Student: What is the target, and where does the binder sit on it?

Tutor: It is a cyclase, or possibly one domain of it. The site takes in one side of a helix and the loops nearby. All structures and outcomes here come from computation, not experiment.

Student: Here is the target sequence: MVYVLIRHVVEDFSKWKPGFDEHGSTRKKSGSKGGMLFRTSDDPNSLAILFEWDTIENARKFTESAELKQKMEEVGVISKPEIIFLDKIEDVIV

And here is the starting design, an 82-residue minibinder: NNNEPDSPEVARLKRRIIRLAAAYIDRQIEDPEDAFWIRQAGKGMVRTMAPSRFLRLLRERGEEGLVRELFRRALAVFRAHQ

The two are predicted to dock like this:
Amino acid sequence: MVYVLIRHVVEDFSKWKPGFDEHGSTRKKSGSKGGMLFRTSDDPNSLAILFEWDTIENARKFTESAELKQKMEEVGVISKPEIIFLDKIEDVIV
Amino acid sequence: NNNEPDSPEVARLKRRIIRLAAAYIDRQIEDPEDAFWIRQAGKGMVRTMAPSRFLRLLRERGEEGLVRELFRRALAVFRAHQ
Repeated sequence: MVYVLIRHVVEDFSKWKPGFDEHGSTRKKSGSKGGMLFRTSDDPNSLAILFEWDTIENARKFTESAELKQKMEEVGVISKPEIIFLDKIEDVIV
Repeated sequence: NNNEPDSPEVARLKRRIIRLAAAYIDRQIEDPEDAFWIRQAGKGMVRTMAPSRFLRLLRERGEEGLVRELFRRALAVFRAHQ
């Protein structure tokens, strides 16, 4: 189990979100276990997504795919995504 | 972003400027991955611009001038996110 942190800016969240949701079945088939979607407090179009993924191999295959790049263009991603693969060390209680 | 919707004429002009800017970016930027993201930034700038501001800039600068300004700004955005 690995985590994937993705940061990018979108043109318009209201336009991006339905396309992101529609892409969910593809993410699930690719090994995604879900995650959390965040936006920055000062820019509602600057987004962060923390995904849980089954394996790093599947996460890399998905994030580096031409299909994802085409989808990002379609839904209006306008900055190069920052993509960070993470292993969880611990839950921080406080 | 949507406080002033585009008329059909403004939408058409925006699509034309986006095409011209994309062609200009492809001529200026050798790395195809970099060119892609610079094009995306430029497209976002045009699409989110209020129609009255877009028309004013187009009138003031012409197509070529506006395309060059969009490239400069899109390149700056791209470099800030490196």

How do they meet?

Tutor: Mostly through binder helix 2, which lies against the target's helical K69, M72 and E73, its loop from V77 to P81, and its E11. The starting sequence is our first working design.

Student: First comes N1D+Q40R. Binder N1, in a loop, has no steady target contact. Q40, on helix 2, rests against target E73 and I78 and hydrogen-bonds to the backbone of target V77. Which is predicted to bind more strongly, the variant or the working design?

Tutor: The working design, by far. The variant has no reliable pose. Arginine may be too long to preserve that backbone bond, though the two mutations aren't separated.

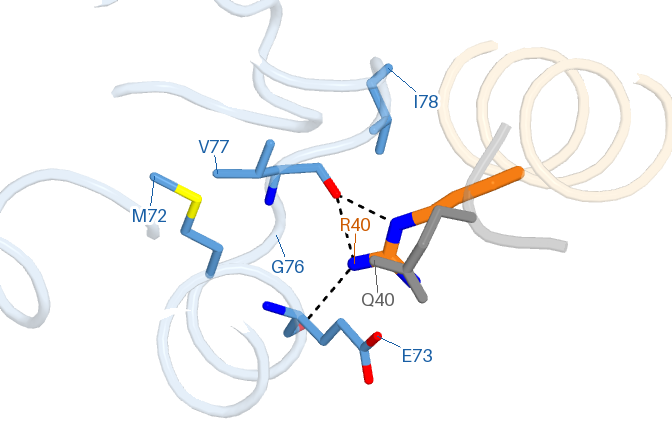
Q40R beside target M72, E73, V77 and I78, with the old side chain gray, the new one orange and target residues blue. Dashes in these pictures mark polar contacts in a single prediction; a bond that most other predictions lack is treated as absent in the text.

Student: Binder E33, on helix 2, forms a salt bridge with target K69. Is E33Q predicted to be stronger or weaker?

Tutor: Much weaker, and its placement becomes uncertain. Glutamine is about the same size but neutral, which suggests that the negative charge matters.

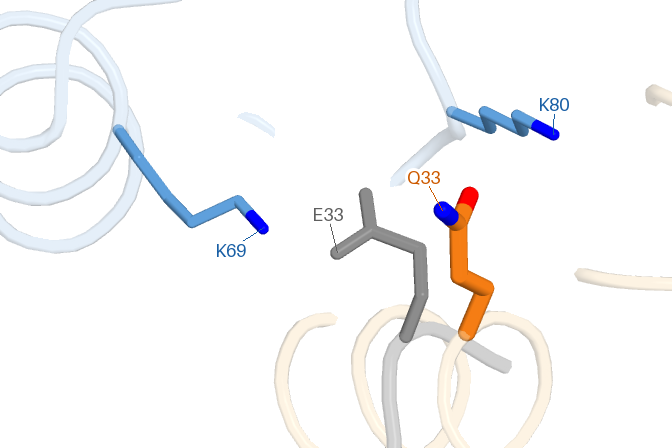
E33Q with target K69 and K80.

Student: E33D+M45I shortens that partner of target K69 and changes M45, a helix 2 residue without steady target contact. Where does it land in the predictions?

Tutor: Above the working design, so both mutations carry forward. D33 forms salt bridges with target K69 and K80. The shorter acid may hold its charge better near these lysines, although M45I could also contribute.

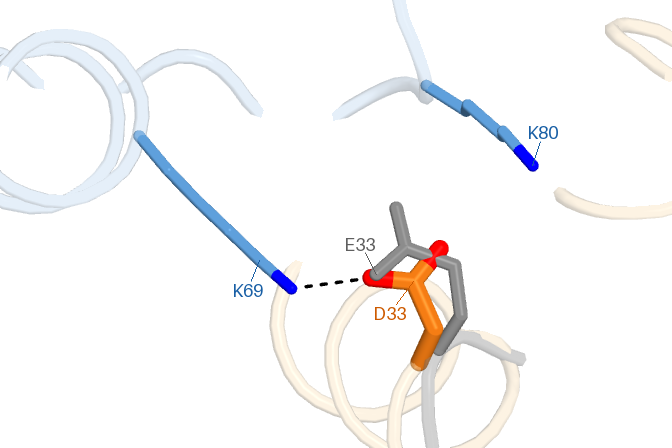
E33D with target K69 and K80.

Student: The binder's own V77, on helix 4, makes no lasting contact with the target. Is V77F expected to bind more tightly?

Tutor: Yes, the predicted gain is large, and it joins the working design. F77 lies against target V9, I78 and S79. The ring probably reaches a largely nonpolar patch that valine was too short to cover.

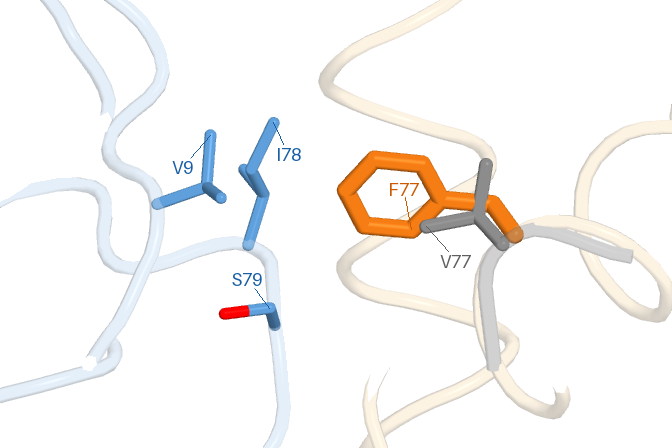
Binder V77F with target V9, I78 and S79.

Student: Binder F36, on helix 2, leans on target K69 and E73, while Q40 touches target E73, V77 and I78. Is F36A+Q40S a predicted improvement or regression?

Tutor: A large regression. A36 loses steady contact, and S40 touches only target I78. Binder K43 also loses a salt bridge to target E73, though binder H81 picks up target V9. Shrinking both side chains probably leaves the central interface poorly filled.

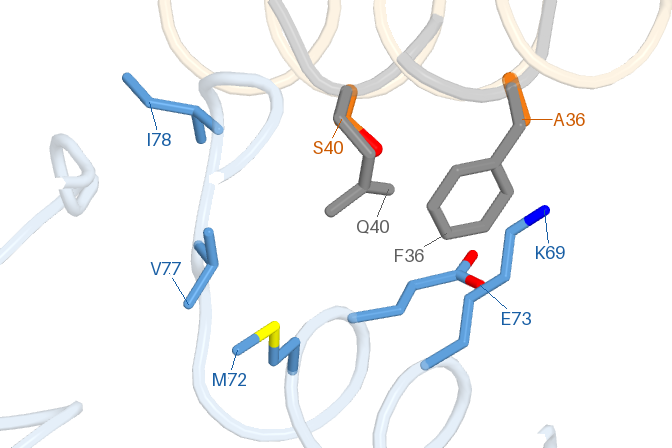
F36A+Q40S with target K69, M72, E73, V77 and I78.

Student: Binder T48, on helix 2, only grazes target E11. Does T48Y improve predicted binding?

Tutor: No, it is a regression. Y48 merely brushes target E11 and N45, so it seems to add bulk without useful packing. The contacts don't otherwise explain the loss.

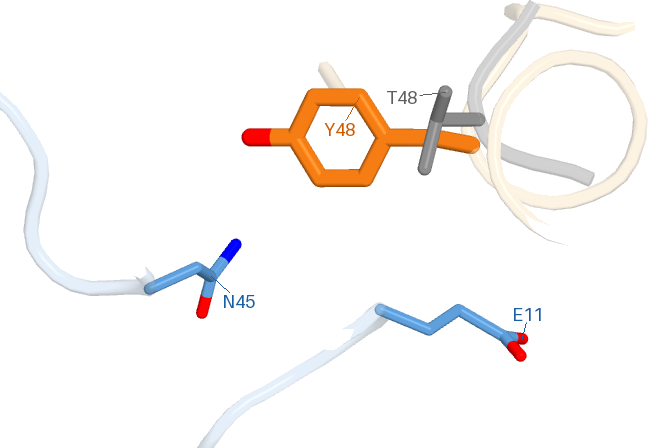
T48Y with target E11 and N45.

Student: In the working design, D33 now pairs with target K69 alone, and H81 on helix 4 touches target S79. How does D33Q+H81Q rank against it?

Tutor: The working design is predicted to bind far more strongly. Q33 makes a hydrogen bond to target K69 in place of the salt bridge, and Q81 still touches S79. Given E33Q, the missing charge is the likelier cause, but H81Q may share the blame.

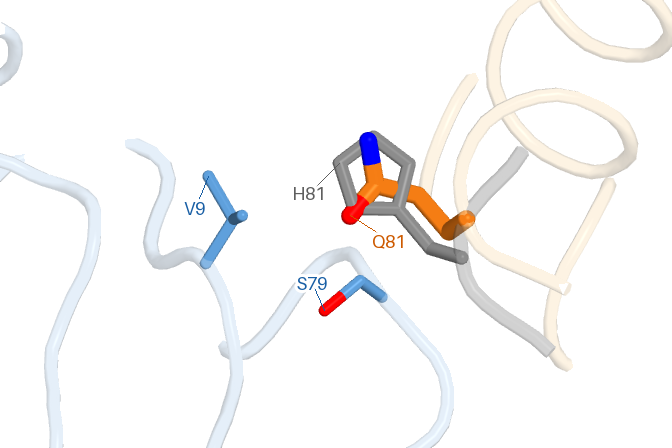
H81Q with target V9 and S79.

Student: G42A+I45M changes two helix 2 residues, neither in steady contact with the target. Is the modelled binding stronger or weaker?

Tutor: Neither, it is about level, so the working design stays. The new residues also stay off the target, and the bridge from binder K43 to target E73 disappears at no evident cost. Since methionine is back at 45, this hints that E33D drove the earlier gain.

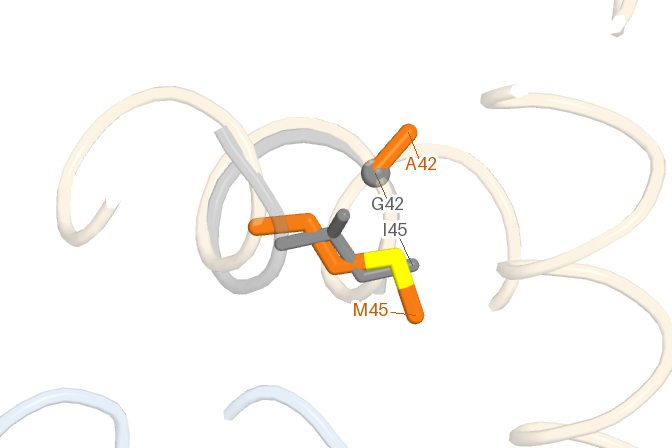
G42A+I45M, with no target residue near enough to draw.

Student: Binder R53 and L55, on helix 3, have no regular target partners. Where is R53E+L55E predicted to land?

Tutor: On par, and it isn't kept. Neither glutamate engages the target, so the added negative charge is probably too remote to matter.

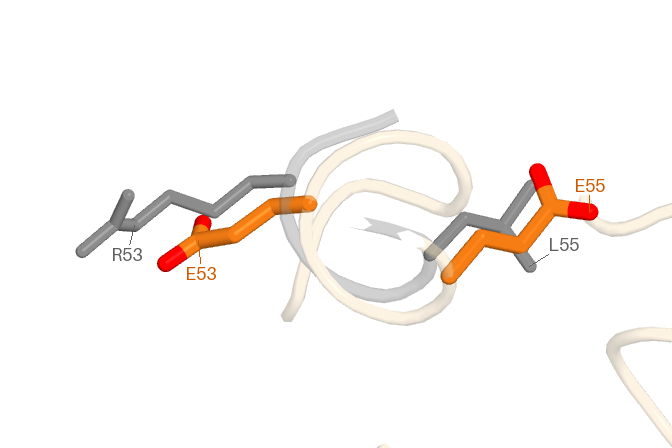
R53E+L55E, with no target residue within drawing range.

Student: On helix 2, A41 lightly touches target I78, and K43 pairs with target E73. Should we expect A41S+K43Q to bind more tightly?

Tutor: No, predicted binding is far weaker, with no dependable pose. The K43 bridge vanished harmlessly with G42A+I45M, so its loss may not be the whole story. A polar serine beside target I78 could be unfavorable, but neither mutation is seen alone.

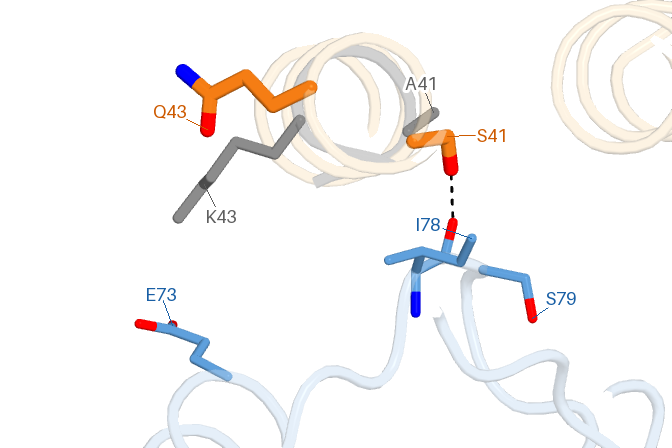
A41S+K43Q with target E73, I78 and S79.

Student: Q40H+H81Y replaces the glutamine bonded to the backbone of target V77 and the histidine against target S79. Is that a computed step forward or back?

Tutor: A long step back, leaving the binder without a clear placement. Histidine may not reproduce glutamine's hydrogen-bond geometry, and the larger tyrosine might also interfere.

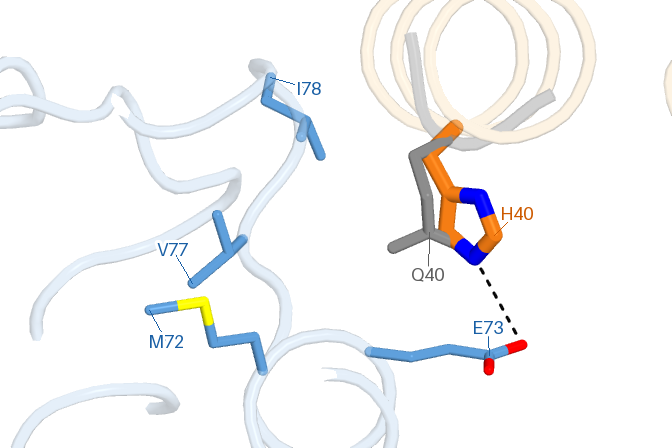
Q40H with target M72, E73, V77 and I78.

Student: Binder W37, on helix 2, nestles among target M72, V77, S79, K80 and P81. Does W37Q improve the modelled binding?

Tutor: No, it falls sharply, and no trustworthy pose emerges. Tryptophan's broad ring spans the target's helix and loop, and a smaller, polar glutamine probably cannot cover that surface.

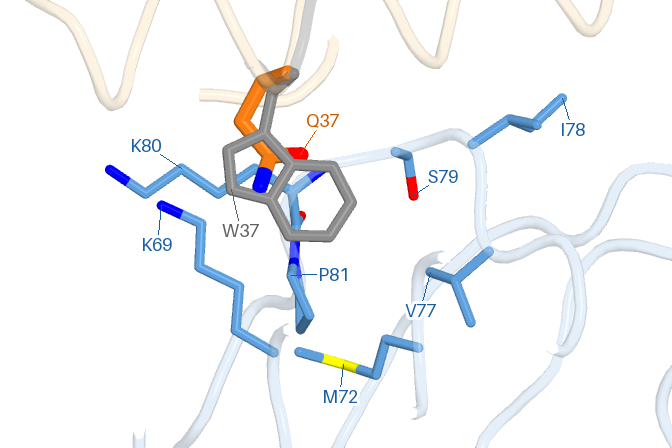
W37Q laid onto the working design's pose, with target M72, V77, S79, K80 and P81.

Student: T48R returns to the threonine that skims target E11. Which is predicted to bind more strongly, this or the working design?

Tutor: They look equivalent, so T48 stays. R48 makes fuller contact with target E11, but no salt bridge appears. This position seems peripheral, with little to gain from the extra contact.

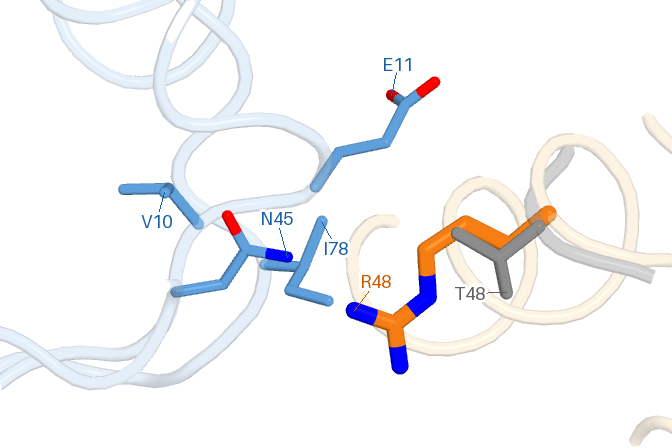
T48R with target V10, E11, N45 and I78.

Student: Q40Y+R47N changes the glutamine at target E73, V77 and I78, plus a helix 2 arginine that lies against target E11 and forms a salt bridge with it. Is the prediction stronger or weaker?

Tutor: Far weaker, with the pose unresolved. Tyrosine may crowd the target loop, while asparagine lacks arginine's reach and charge. Their shares of the loss can't be separated.

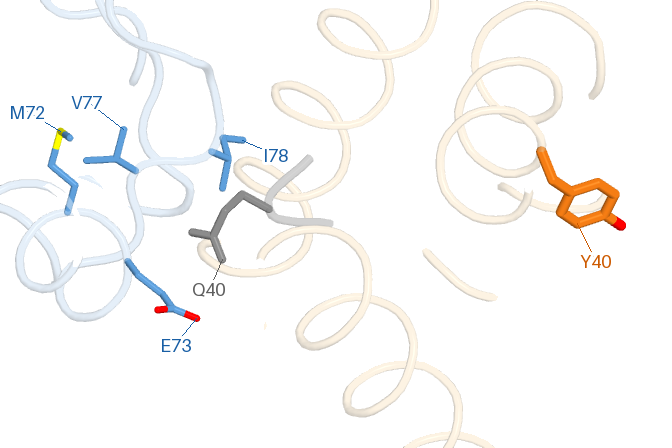
Q40Y laid onto the working design's pose, with target M72, E73, V77 and I78.

Student: F36K puts lysine in place of the ring lying on target K69 and E73. Where do the predictions put it?

Tutor: Well below the working design. K36 touches target E73 and forms a salt bridge with it, but leaves K69. Binder K43 loses its own bridge to E73, and binder W37 loses target M72. The design apparently trades one ion pair for another while giving up packing.

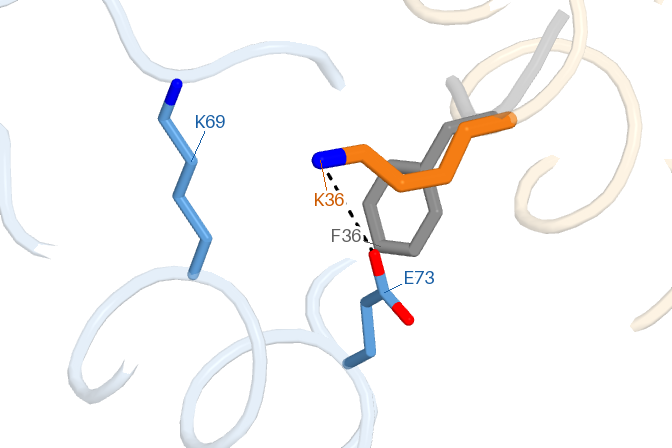
F36K with target K69 and E73.

Student: And F36Q, replacing that same ring against target K69 and E73? Is tighter binding predicted?

Tutor: No, it is modelled as much weaker. Q36 touches and hydrogen-bonds to both residues, yet binder W37 again loses target M72, and the K43 bridge goes. Polar bonds, which compete with water, seem a poor substitute for a ring that may also steady its neighbors.

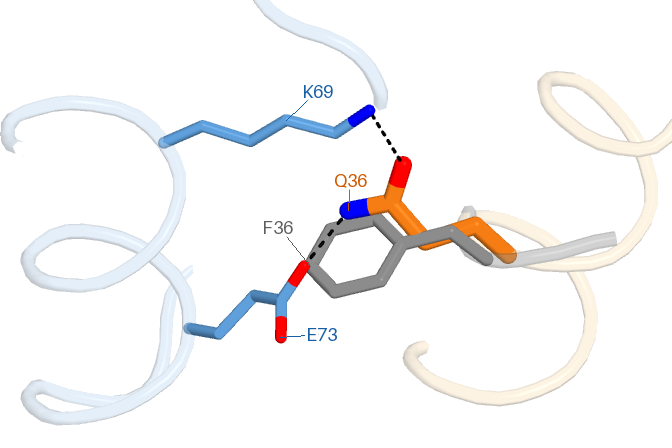
F36Q with target K69 and E73.

Student: W37M swaps out the tryptophan between target M72 and the V77 to P81 loop. Is it a predicted improvement or regression?

Tutor: A severe regression, with no convincing pose. Methionine is nonpolar, so together with W37Q this suggests that the site needs tryptophan's size and flat shape as well as its hydrophobicity.

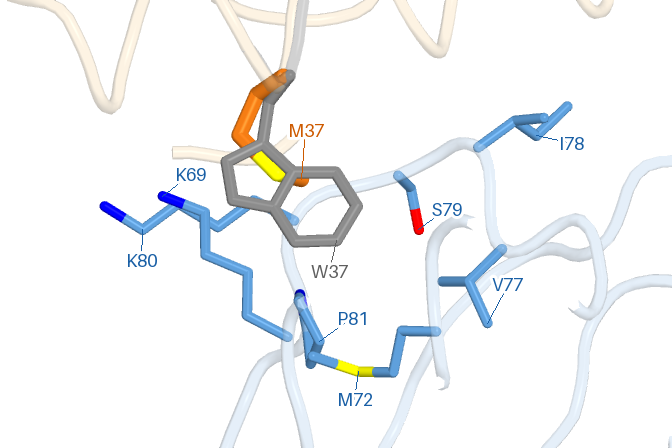
W37M laid onto the working design's pose, with target M72, V77, S79, K80 and P81.

Student: Q40F replaces the glutamine that meets target E73, I78 and the V77 backbone. Does it improve computed binding?

Tutor: No, it is far worse, and the binder can't be placed reliably. Phenylalanine's side chain cannot make that hydrogen bond, and its bulk probably fits poorly there.

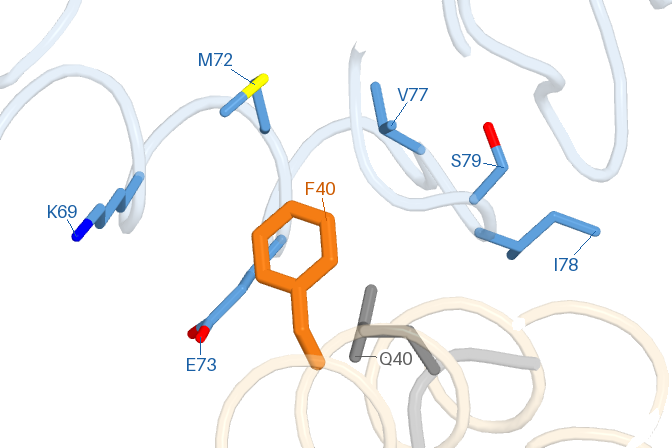
Q40F with target M72, E73, V77 and I78.

Student: Q40S alone shortens that same partner of target E73, I78 and V77. Which ranks higher in predicted binding?

Tutor: The working design, plainly, though the gap is smaller than for Q40F. S40 keeps the bond to target V77 but loses the packing against E73 and I78, while binder W37 gains target K69. Glutamine's value therefore seems to include packing as well as the bond. The steeper fall with F36A+Q40S suggests that F36A added its own damage.

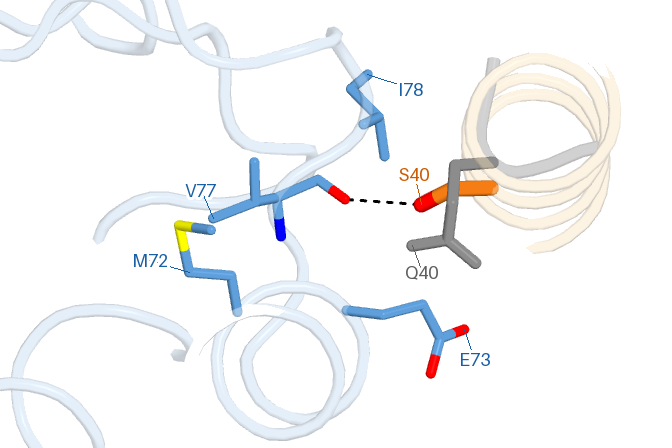
Q40S with target M72, E73, V77 and I78.

Student: Which design is best overall?

Tutor: The one carrying E33D+M45I+V77F. It has a confidently modelled interface and is predicted to bind far better than the start. Its sequence is: NNNEPDSPEVARLKRRIIRLAAAYIDRQIEDPDDAFWIRQAGKGIVRTMAPSRFLRLLRERGEEGLVRELFRRALAFFRAHQ

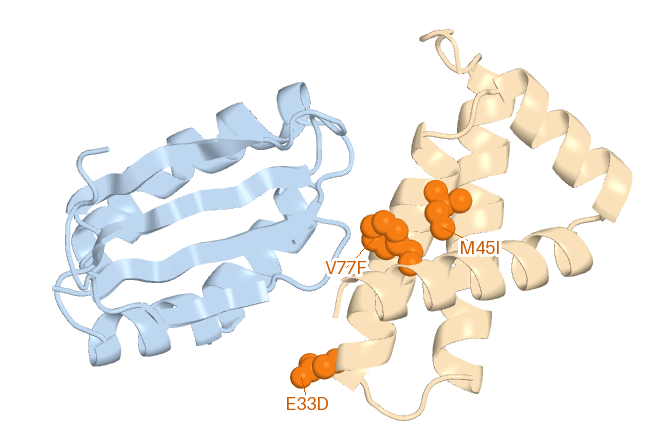
The final complex, with the target pale blue, the binder pale orange and the side chains changed by E33D+M45I+V77F as orange spheres.

Student: So what does this target want from a binder?

Tutor: The predictions favor a core on binder helix 2: a phenylalanine at 36 against target K69 and E73, a tryptophan at 37 between target M72 and the loop, and a glutamine at 40 that both packs and bonds to the backbone of target V77. They also favor an acid at 33 facing target K69, probably aspartate, and a phenylalanine at binder 77 to cover target V9, I78 and S79.

Binder K43, R47 and H81 meet target E73, E11 and S79 respectively, but their individual worth is unsettled, as is that of binder A41. The mutations at binder 42, 48, 53 and 55 bring no predicted gain, and tyrosine at 48 is unfavorable. Above all, the predictions argue against neutralizing 33, giving up the rings at 36 and 37, or making 40 bulkier or shorter, even when a replacement offers a hydrogen bond or salt bridge of its own.